Substitutions in a minibinder against a Halieaceae hydrogenase expression/formation protein

Target sequence: MIELEESMAEESVAITDMLGCGLLQLAADDDIDTISRAEGFKVLFFSGGKSRRSDAHDVAVALREILKDYRGRVRALLVPGDDNPELSARYRVLATPSLVLLKDDAILEVIPRVRDWADYAGAFQRYLGKPGVAGTETN

Starting binder, 68 residues: GVRIEKTRPLGSFLAIFFRDDNNDEAAIRRAAEESAREYERRGWVAMILPPQRLARRLSIVLLIRRRQ

Co-folded model of the target and the binder:
């Protein structure tokens, strides 16, 4: 085999961890529009293809901590890969990874590429207010 | 009945969506678990994600990948 080991292209542990505990959900492509128009606050995580896995991991680590802080107040969906350009264009995703913040049927903000923690925290606070202490915003 | 509606890549995994027109969670889970056992018998790594209800449809997602 002339191809190198896929070690650097390995799926992000942060992504698989969030999927395994239900913090991040994986929807079929044809369900994305229906879910994104549902009432409430949603985040679409466009993780990108193999060339973006390291960056996608960095975003996922930040997203995981944010979702813990807003537990029960945000529905997060993974849009993996880079093979649906029509979907990407519909949600204004020009670069991956990106987070798309949605409220009800409106796009609030698209956060492209890897950003500092303060950028993510600020964006979520802008739309959702003060993050909750573990257990204070659940149930 | 329970059916597989889509498979798609997720990094080194393939994601398989199990659904039922009547949202019968027990039937969906049974199908996903049986499929996971079959893949594991064939040497795959299999992981079943928590049930999810999106757009009023209940789904169970099975992630599979070749053993590294």
């Amino acid at each position: 085999m002339i191809e190198l080991e896929e070690s650097m292209a390995e799926e992000s542990v942060a992504i698989t961890d969030m999927l395994g505990c239900g913090l991040l959900q994986l929807a079929a492509d044809d369900d994305i529009d229906t879910i994104s128009r549902a009432e409430g606050f949603k985040v679409l995580f466009f993780s990108g293809g193999k060339s973006r896995r390291s960056d996608a991991h960095d975003v996922a680590v930040a997203l995981r901590e944010i979702l813990k802080d807003y537990r029960g107040r945000v529905r997060a969906l993974l849009v993996p890969g880079d093979d649906n350009p029509e979907l990407s264009a519909r949600y204004r995703v020009l670069a991956t990874p990106s987070l798309v913040l949605l409220k009800d049927d409106a796009i609030l903000e698209v956060i492209p590429r890897v950003r500092d923690w303060a950028d993510y925290a600020g964006a979520f606070q802008r739309y959702l207010g003060k993050p909750g202490v573990a257990g204070t915003e659940t149930n | 009945g329970v059916r597989i509606e889509k498979t798609r890549p997720l990094g080194s995994f393939l994601a398989i969506f199990f659904r039922d027109d009547n949202n019968d969670e027990a039937a969906i889970r049974r199908a996903a678990e049986e499929s996971a056992r079959e893949y594991e018998r064939r040497g795959w790594v299999a992981m079943i994600l928590p049930p999810q209800r999106l757009a009023r449809r209940l789904s169970i997602v099975l992630l599979i990948r070749r053993r590294q």

The target was a hydrogenase expression/formation protein from Halieaceae, or possibly one domain of it. Its site combined a largely nonpolar patch (Leu19, Leu26, Ala27, Ala28, Ile35, Leu78 and Pro80) with an acidic edge (Asp29 and Asp31). The starting binder met both mainly through side chains on its strands.

All structures and effects on binding described here were computed, so they are plausible estimates rather than measurements. Each mutant was made from the working design, the best so far, and compared with it. Substitutions always refer to the binder.

1. Gly11Glu and Pro50Leu altered two loops, where Gly11 grazed target Glu11 and Arg53, and Pro50 rested on target Gly20. The mutant was predicted to bind more weakly and could not be placed reliably on the target. Losing the special backbone geometry of glycine or proline may have been responsible.

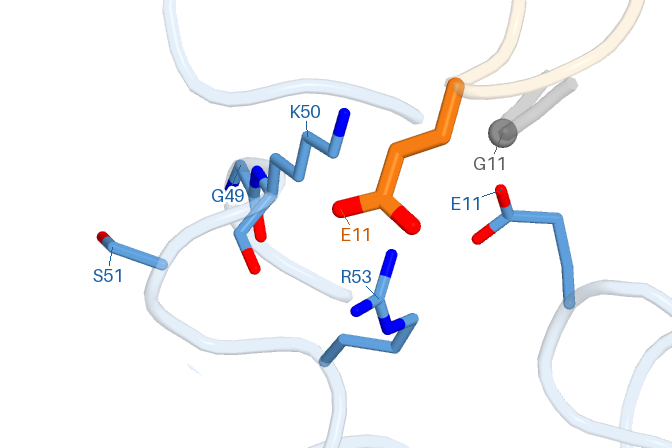
Gly11Glu near target Glu11, Lys50 and Arg53, with the old side chain gray, the new one orange and target residues blue. The close-ups each come from a single predicted structure, whose polar contacts are dashed; only those that persist from model to model count as bonds in the text.

2. Thr7Asp changed a first-strand residue that had no steady target contact. It was computed to be unfavorable, and the binding arrangement became uncertain. Contacts did not explain this, although aspartate generally suits strands less well than threonine.

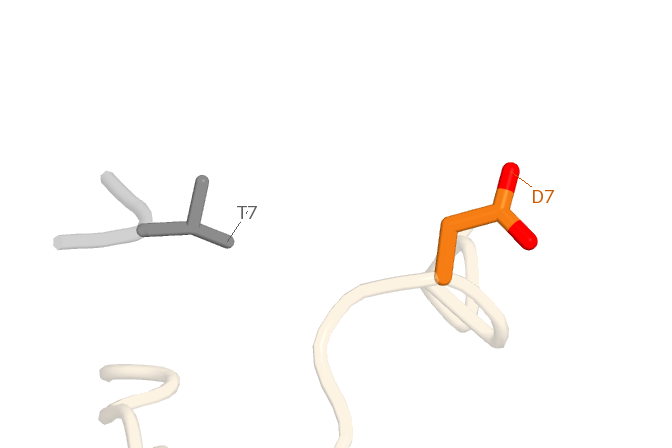
Thr7Asp laid onto the earlier design's pose, with no target residue close enough to draw.

3. Phe13Tyr replaced a strand residue that brushed target Thr16, and Trp44Tyr a loop residue without a steady partner. The modelled interface improved, and both were kept. Tyr13 now packed against Thr16, while Tyr44 reached Leu4 in the target's N-terminal segment. Either contact could have supplied the gain.

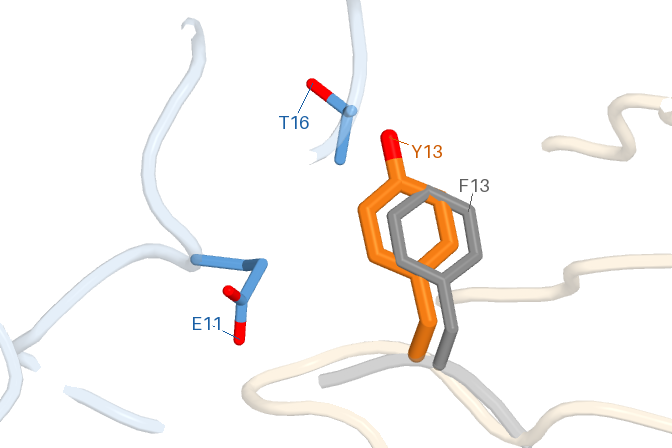
Phe13Tyr with target Glu11 and Thr16.

4. Ser12Asn came with Glu38Met. Loop residue Ser12 lightly touched target Leu4, Glu10 and Glu11, while helical Glu38 had no steady contact. Predicted to bind more tightly, this mutant became the working design. Asn12 lay against target Glu10 and hydrogen-bonded to the backbone at Ala9 and Glu11, and Met38 met target Met1. Removing a negative charge near this acidic segment may also have helped.

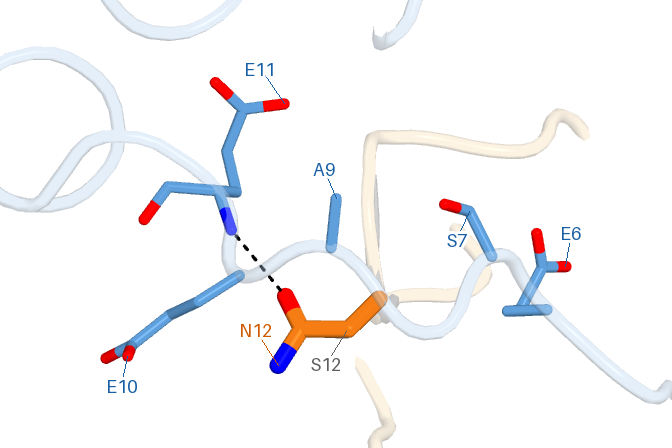
Ser12Asn beside target Ala9, Glu10 and Glu11.

5. Pro9Tyr replaced a first-strand proline that just reached target Pro80. The substitution was computed to be favorable and was retained. Tyr9 packed against target Met8, and binder Lys6, Arg8 and Ile64 gained contacts with target Ala28, Asp83 and Leu4, respectively. The benefit may therefore have reflected a wider settling of the interface.

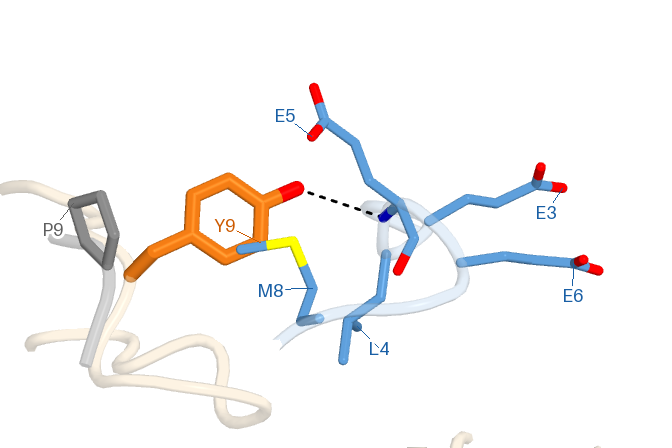
Pro9Tyr with target Glu3 through Glu6 and Met8.

6. Arg8Asn and Leu10Ile altered the same strand. Arg8 formed salt bridges with target Asp29 and Asp83 and touched Pro80; Leu10 lay against target Glu11, Leu78 and Pro80. The mutant was inferior by the score. Ile10 kept those partners and added target Leu26, but Asn8 only grazed Ala27 and Asp29, making the lost salt bridges the likelier cause.

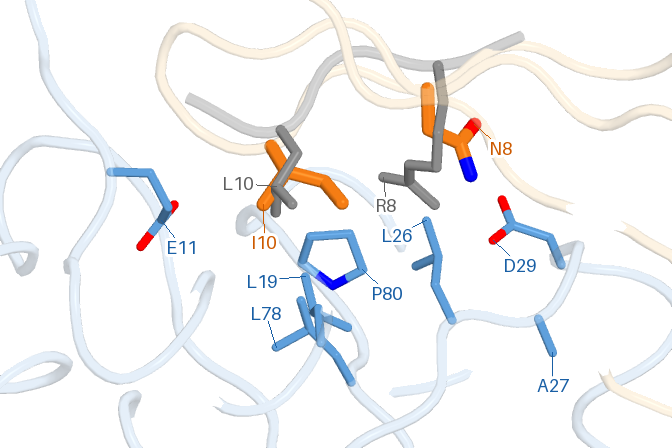
Leu10Ile and Arg8Asn among target Leu26, Asp29, Leu78 and Pro80.

7. Arg19Glu was paired with Tyr39Phe. Strand residue Arg19 made a salt bridge with target Asp31, while helical Tyr39 covered target Met1 and Ile2 and hydrogen-bonded to the Ile2 backbone. The modelled interface deteriorated. Glu19 put a like charge beside Asp31, and Phe39, lacking the hydroxyl, lost steady contact. Either could have been costly.

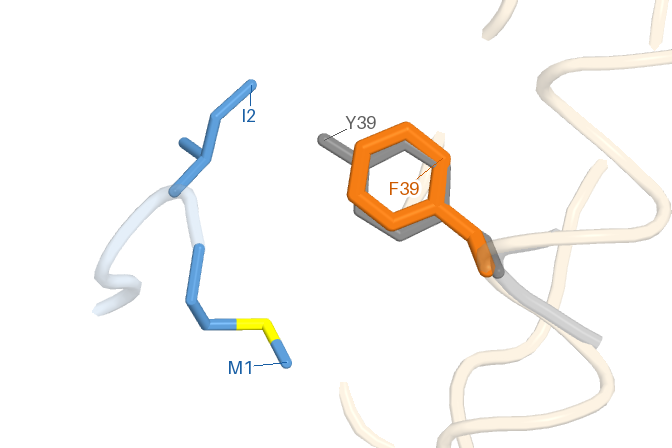
Tyr39Phe with target Met1 and Ile2.

8. Leu10Phe and Leu49Ala replaced two strand leucines, the first contacting target Glu11, Leu78 and Pro80, the second target Leu19. Binding was predicted to be far weaker. Phe10 additionally reached target Ile15 and Leu19, whereas Ala49 scarcely touched Leu19. The ring may have shifted the fit, or alanine may have left a gap.

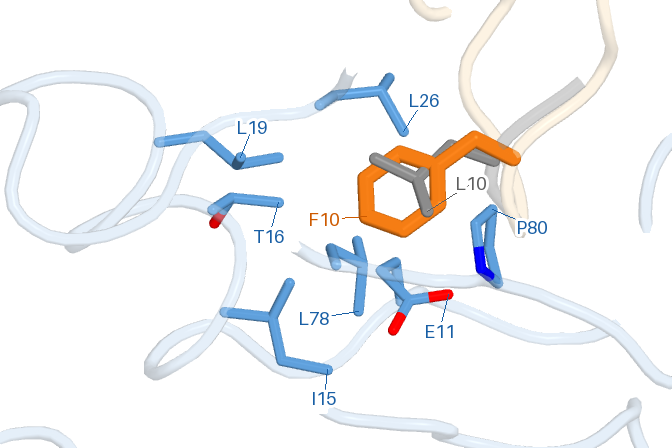
Leu10Phe among target Ile15, Leu19, Leu78 and Pro80.

9. Ile64Tyr enlarged a last-strand residue resting on target Leu4. It was computed to be unfavorable. Tyr64 nevertheless kept that contact and hydrogen-bonded to the backbone of target Ile2, so the contacts offered no clear explanation.

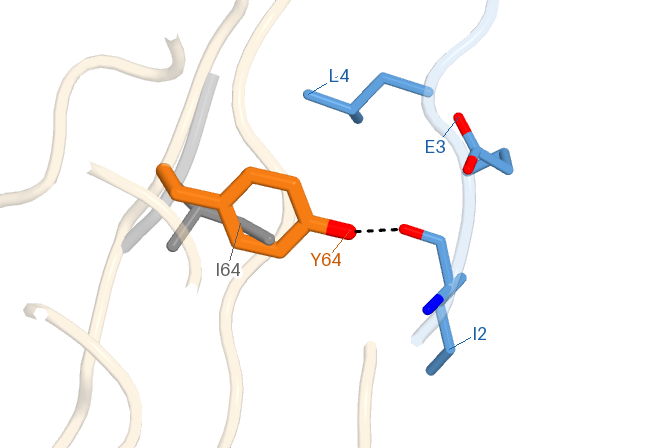
Ile64Tyr with target Ile2, Glu3 and Leu4.

10. Phe17Trp accompanied Ala55Pro. Strand residue Phe17 covered target Leu26, Ala27 and Ala28, and loop residue Ala55 met target Thr34. The mutant was superior by the score, and both substitutions were carried forward. Trp17 retained Leu26 and Ala28, while Pro55 only brushed Thr34. Binder Tyr9 gained packing with target Glu5, and Arg57 a salt bridge to target Asp30, although other contacts disappeared, including the bridge from Arg8 to target Asp29. A shift in seating may explain the gain, which could not be assigned to either substitution.

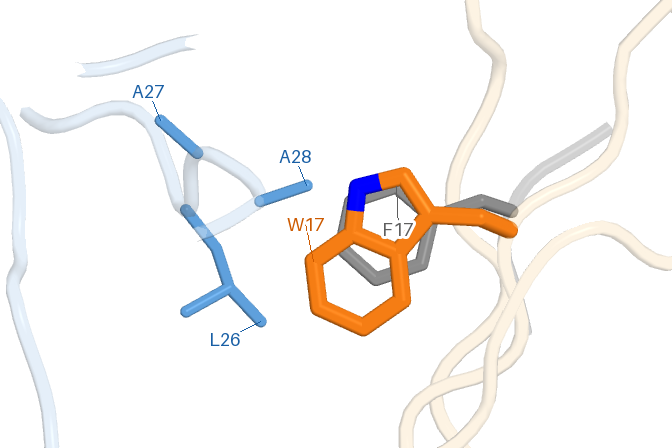
Phe17Trp with target Leu26, Ala27 and Ala28.

11. Lys6Glu and Arg65Phe replaced basic strand residues: Lys6 lay against target Ala28, and Arg65 grazed target Leu4. The modelled interface deteriorated sharply. Phe65 still made only slight contact, while the new glutamate sat near target Asp29, and binder Arg57 lost its bridge to Asp30. Repulsion at the acidic edge was a plausible cause.

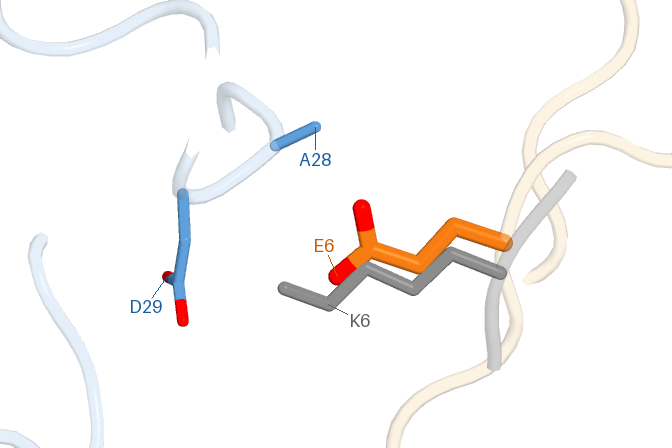
Lys6Glu with target Ala28 and Asp29.

12. Trp17Met and Val61Ile changed strand residues around target Leu26. Trp17 covered it and Ala28, whereas Val61 hardly reached it. The mutant was predicted to bind more weakly. Ile61 now packed against Leu26, but Met17 kept only Ala28, suggesting that the added methyl group could not replace a broad aromatic face.

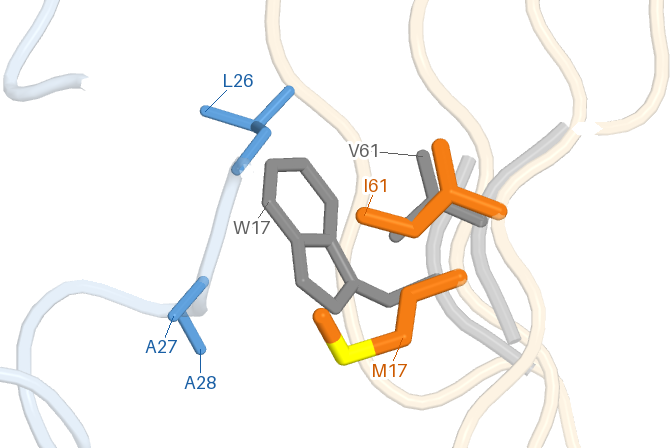
Trp17Met and Val61Ile with target Leu26, Ala27 and Ala28.

13. Ile64Glu placed an acid where isoleucine contacted target Leu4. It was computed to be strongly unfavorable. Glu64 had no steady partner, and binder Tyr9 and Gly11 lost their hydrogen bonds to target Glu5 and Glu11. A carboxylate probably suited neither the nonpolar Leu4 nor its acidic neighbors.

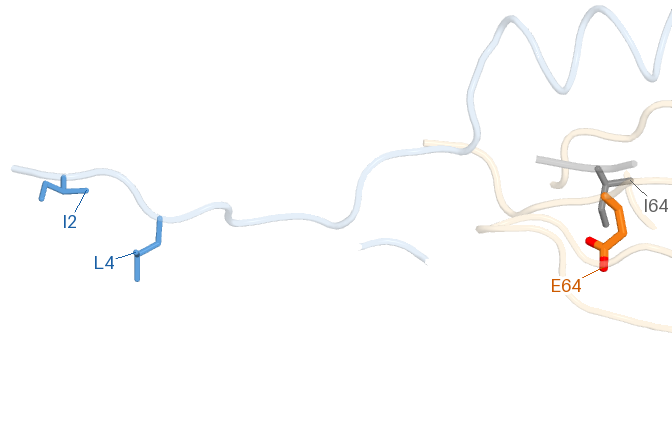
Ile64Glu with target Ile2 and Leu4.

14. Tyr9Pro restored the original residue where tyrosine touched target Glu5 and Met8 and hydrogen-bonded to the Glu5 backbone. Predicted binding was about unchanged, and the working design kept Tyr9. Pro9 made no steady contact, so the contacts did not explain this tolerance. Tyrosine's earlier advantage may have faded once Trp17 and Pro55 were present.

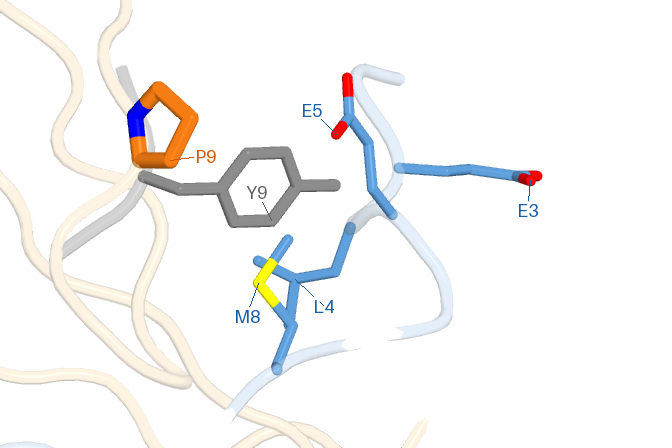
Tyr9Pro with target Glu3, Leu4, Glu5 and Met8.

15. Leu10Phe was next combined with Met47Asp. Leu10 contacted target Glu11, Leu78 and Pro80, and strand residue Met47 skimmed target Thr16 and Gly20. The mutant was inferior by the score. Phe10 added target Leu19 and Leu26, while Asp47 had no steady contact. Phenylalanine may have been too bulky in both mutants that carried it, but it was never tested alone.

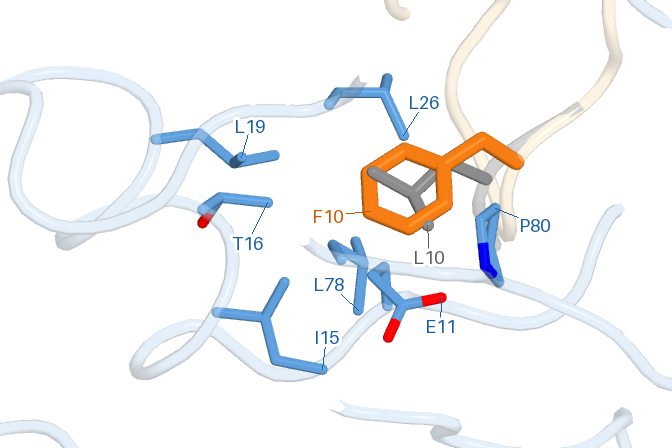
Leu10Phe among target Leu19, Leu26, Leu78 and Pro80.

16. Trp17Asp came with Arg66Met. Trp17 lay on target Leu26 and Ala28; loop residue Arg66 touched target Glu6 and hydrogen-bonded to the Leu4 backbone. The modelled interface deteriorated. Asp17 lacked steady contact, Met66 simply packed against Leu4, and binder Arg8 lost its bridge to target Asp83. Losing the aromatic cover, the hydrogen bond or both probably contributed.

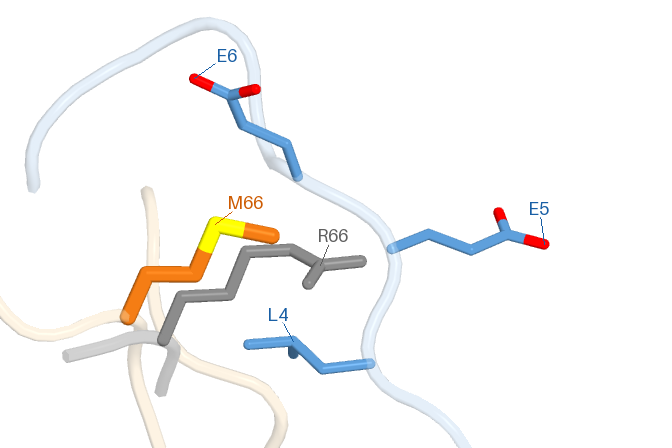
Arg66Met with target Leu4, Glu5 and Glu6.

17. Leu10Asn and Tyr39Trp replaced the leucine against target Glu11, Leu78 and Pro80 and the tyrosine against target Met1 and Ile2. The mutant was predicted to bind far more weakly. Asn10 merely grazed target Gly49, Lys50 and Gly81, and Trp39 touched target Ile2 and Leu4 without the former hydrogen bond. Lost nonpolar packing at position 10 was a likely contributor, though the two effects could not be separated.

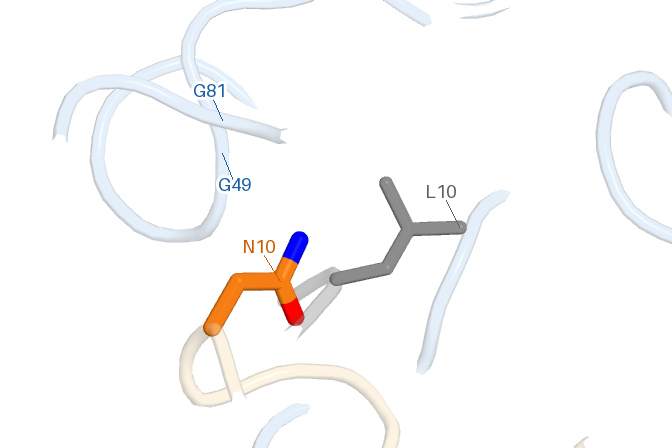
Leu10Asn near target Gly49 and Gly81, with the old binder laid onto the new pose.

The best design overall was mutant 10, which was far superior to the start by the score and had a confidently predicted interface. It carried Pro9Tyr, Ser12Asn, Phe13Tyr, Phe17Trp, Glu38Met, Trp44Tyr and Ala55Pro.

Final binder: GVRIEKTRYLGNYLAIWFRDDNNDEAAIRRAAEESARMYERRGYVAMILPPQRLPRRLSIVLLIRRRQ

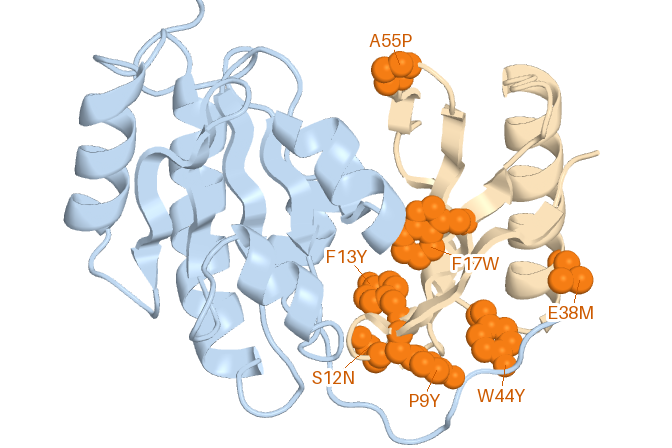
The final complex, with the target pale blue, the binder pale orange and side chains that differ from the start as orange spheres.

On the target's nonpolar patch, the predictions favored leucine at binder position 10 against Leu78 and Pro80, an aromatic residue at 17 over Leu26 and Ala28, and leucine at 49 against Leu19. Around the patch they favored positive charge, with binder Lys6 near the acidic edge and Arg8, Arg19 and Arg57 pairing with target aspartates. Along the target's N-terminal segment, they favored packing from binder Tyr13, Met38, Tyr44 and especially Ile64, together with hydrogen bonds from Asn12, Tyr39 and Arg66 to the target backbone. Position 9 accepted tyrosine or proline in the final setting.

Most of these preferences came from paired substitutions and remain inferences. Taken together, the predictions argued against acids facing the target's aspartates or Leu4, polar residues at positions 10 and 17, and larger rings at 10 or 64, even where those rings added contacts.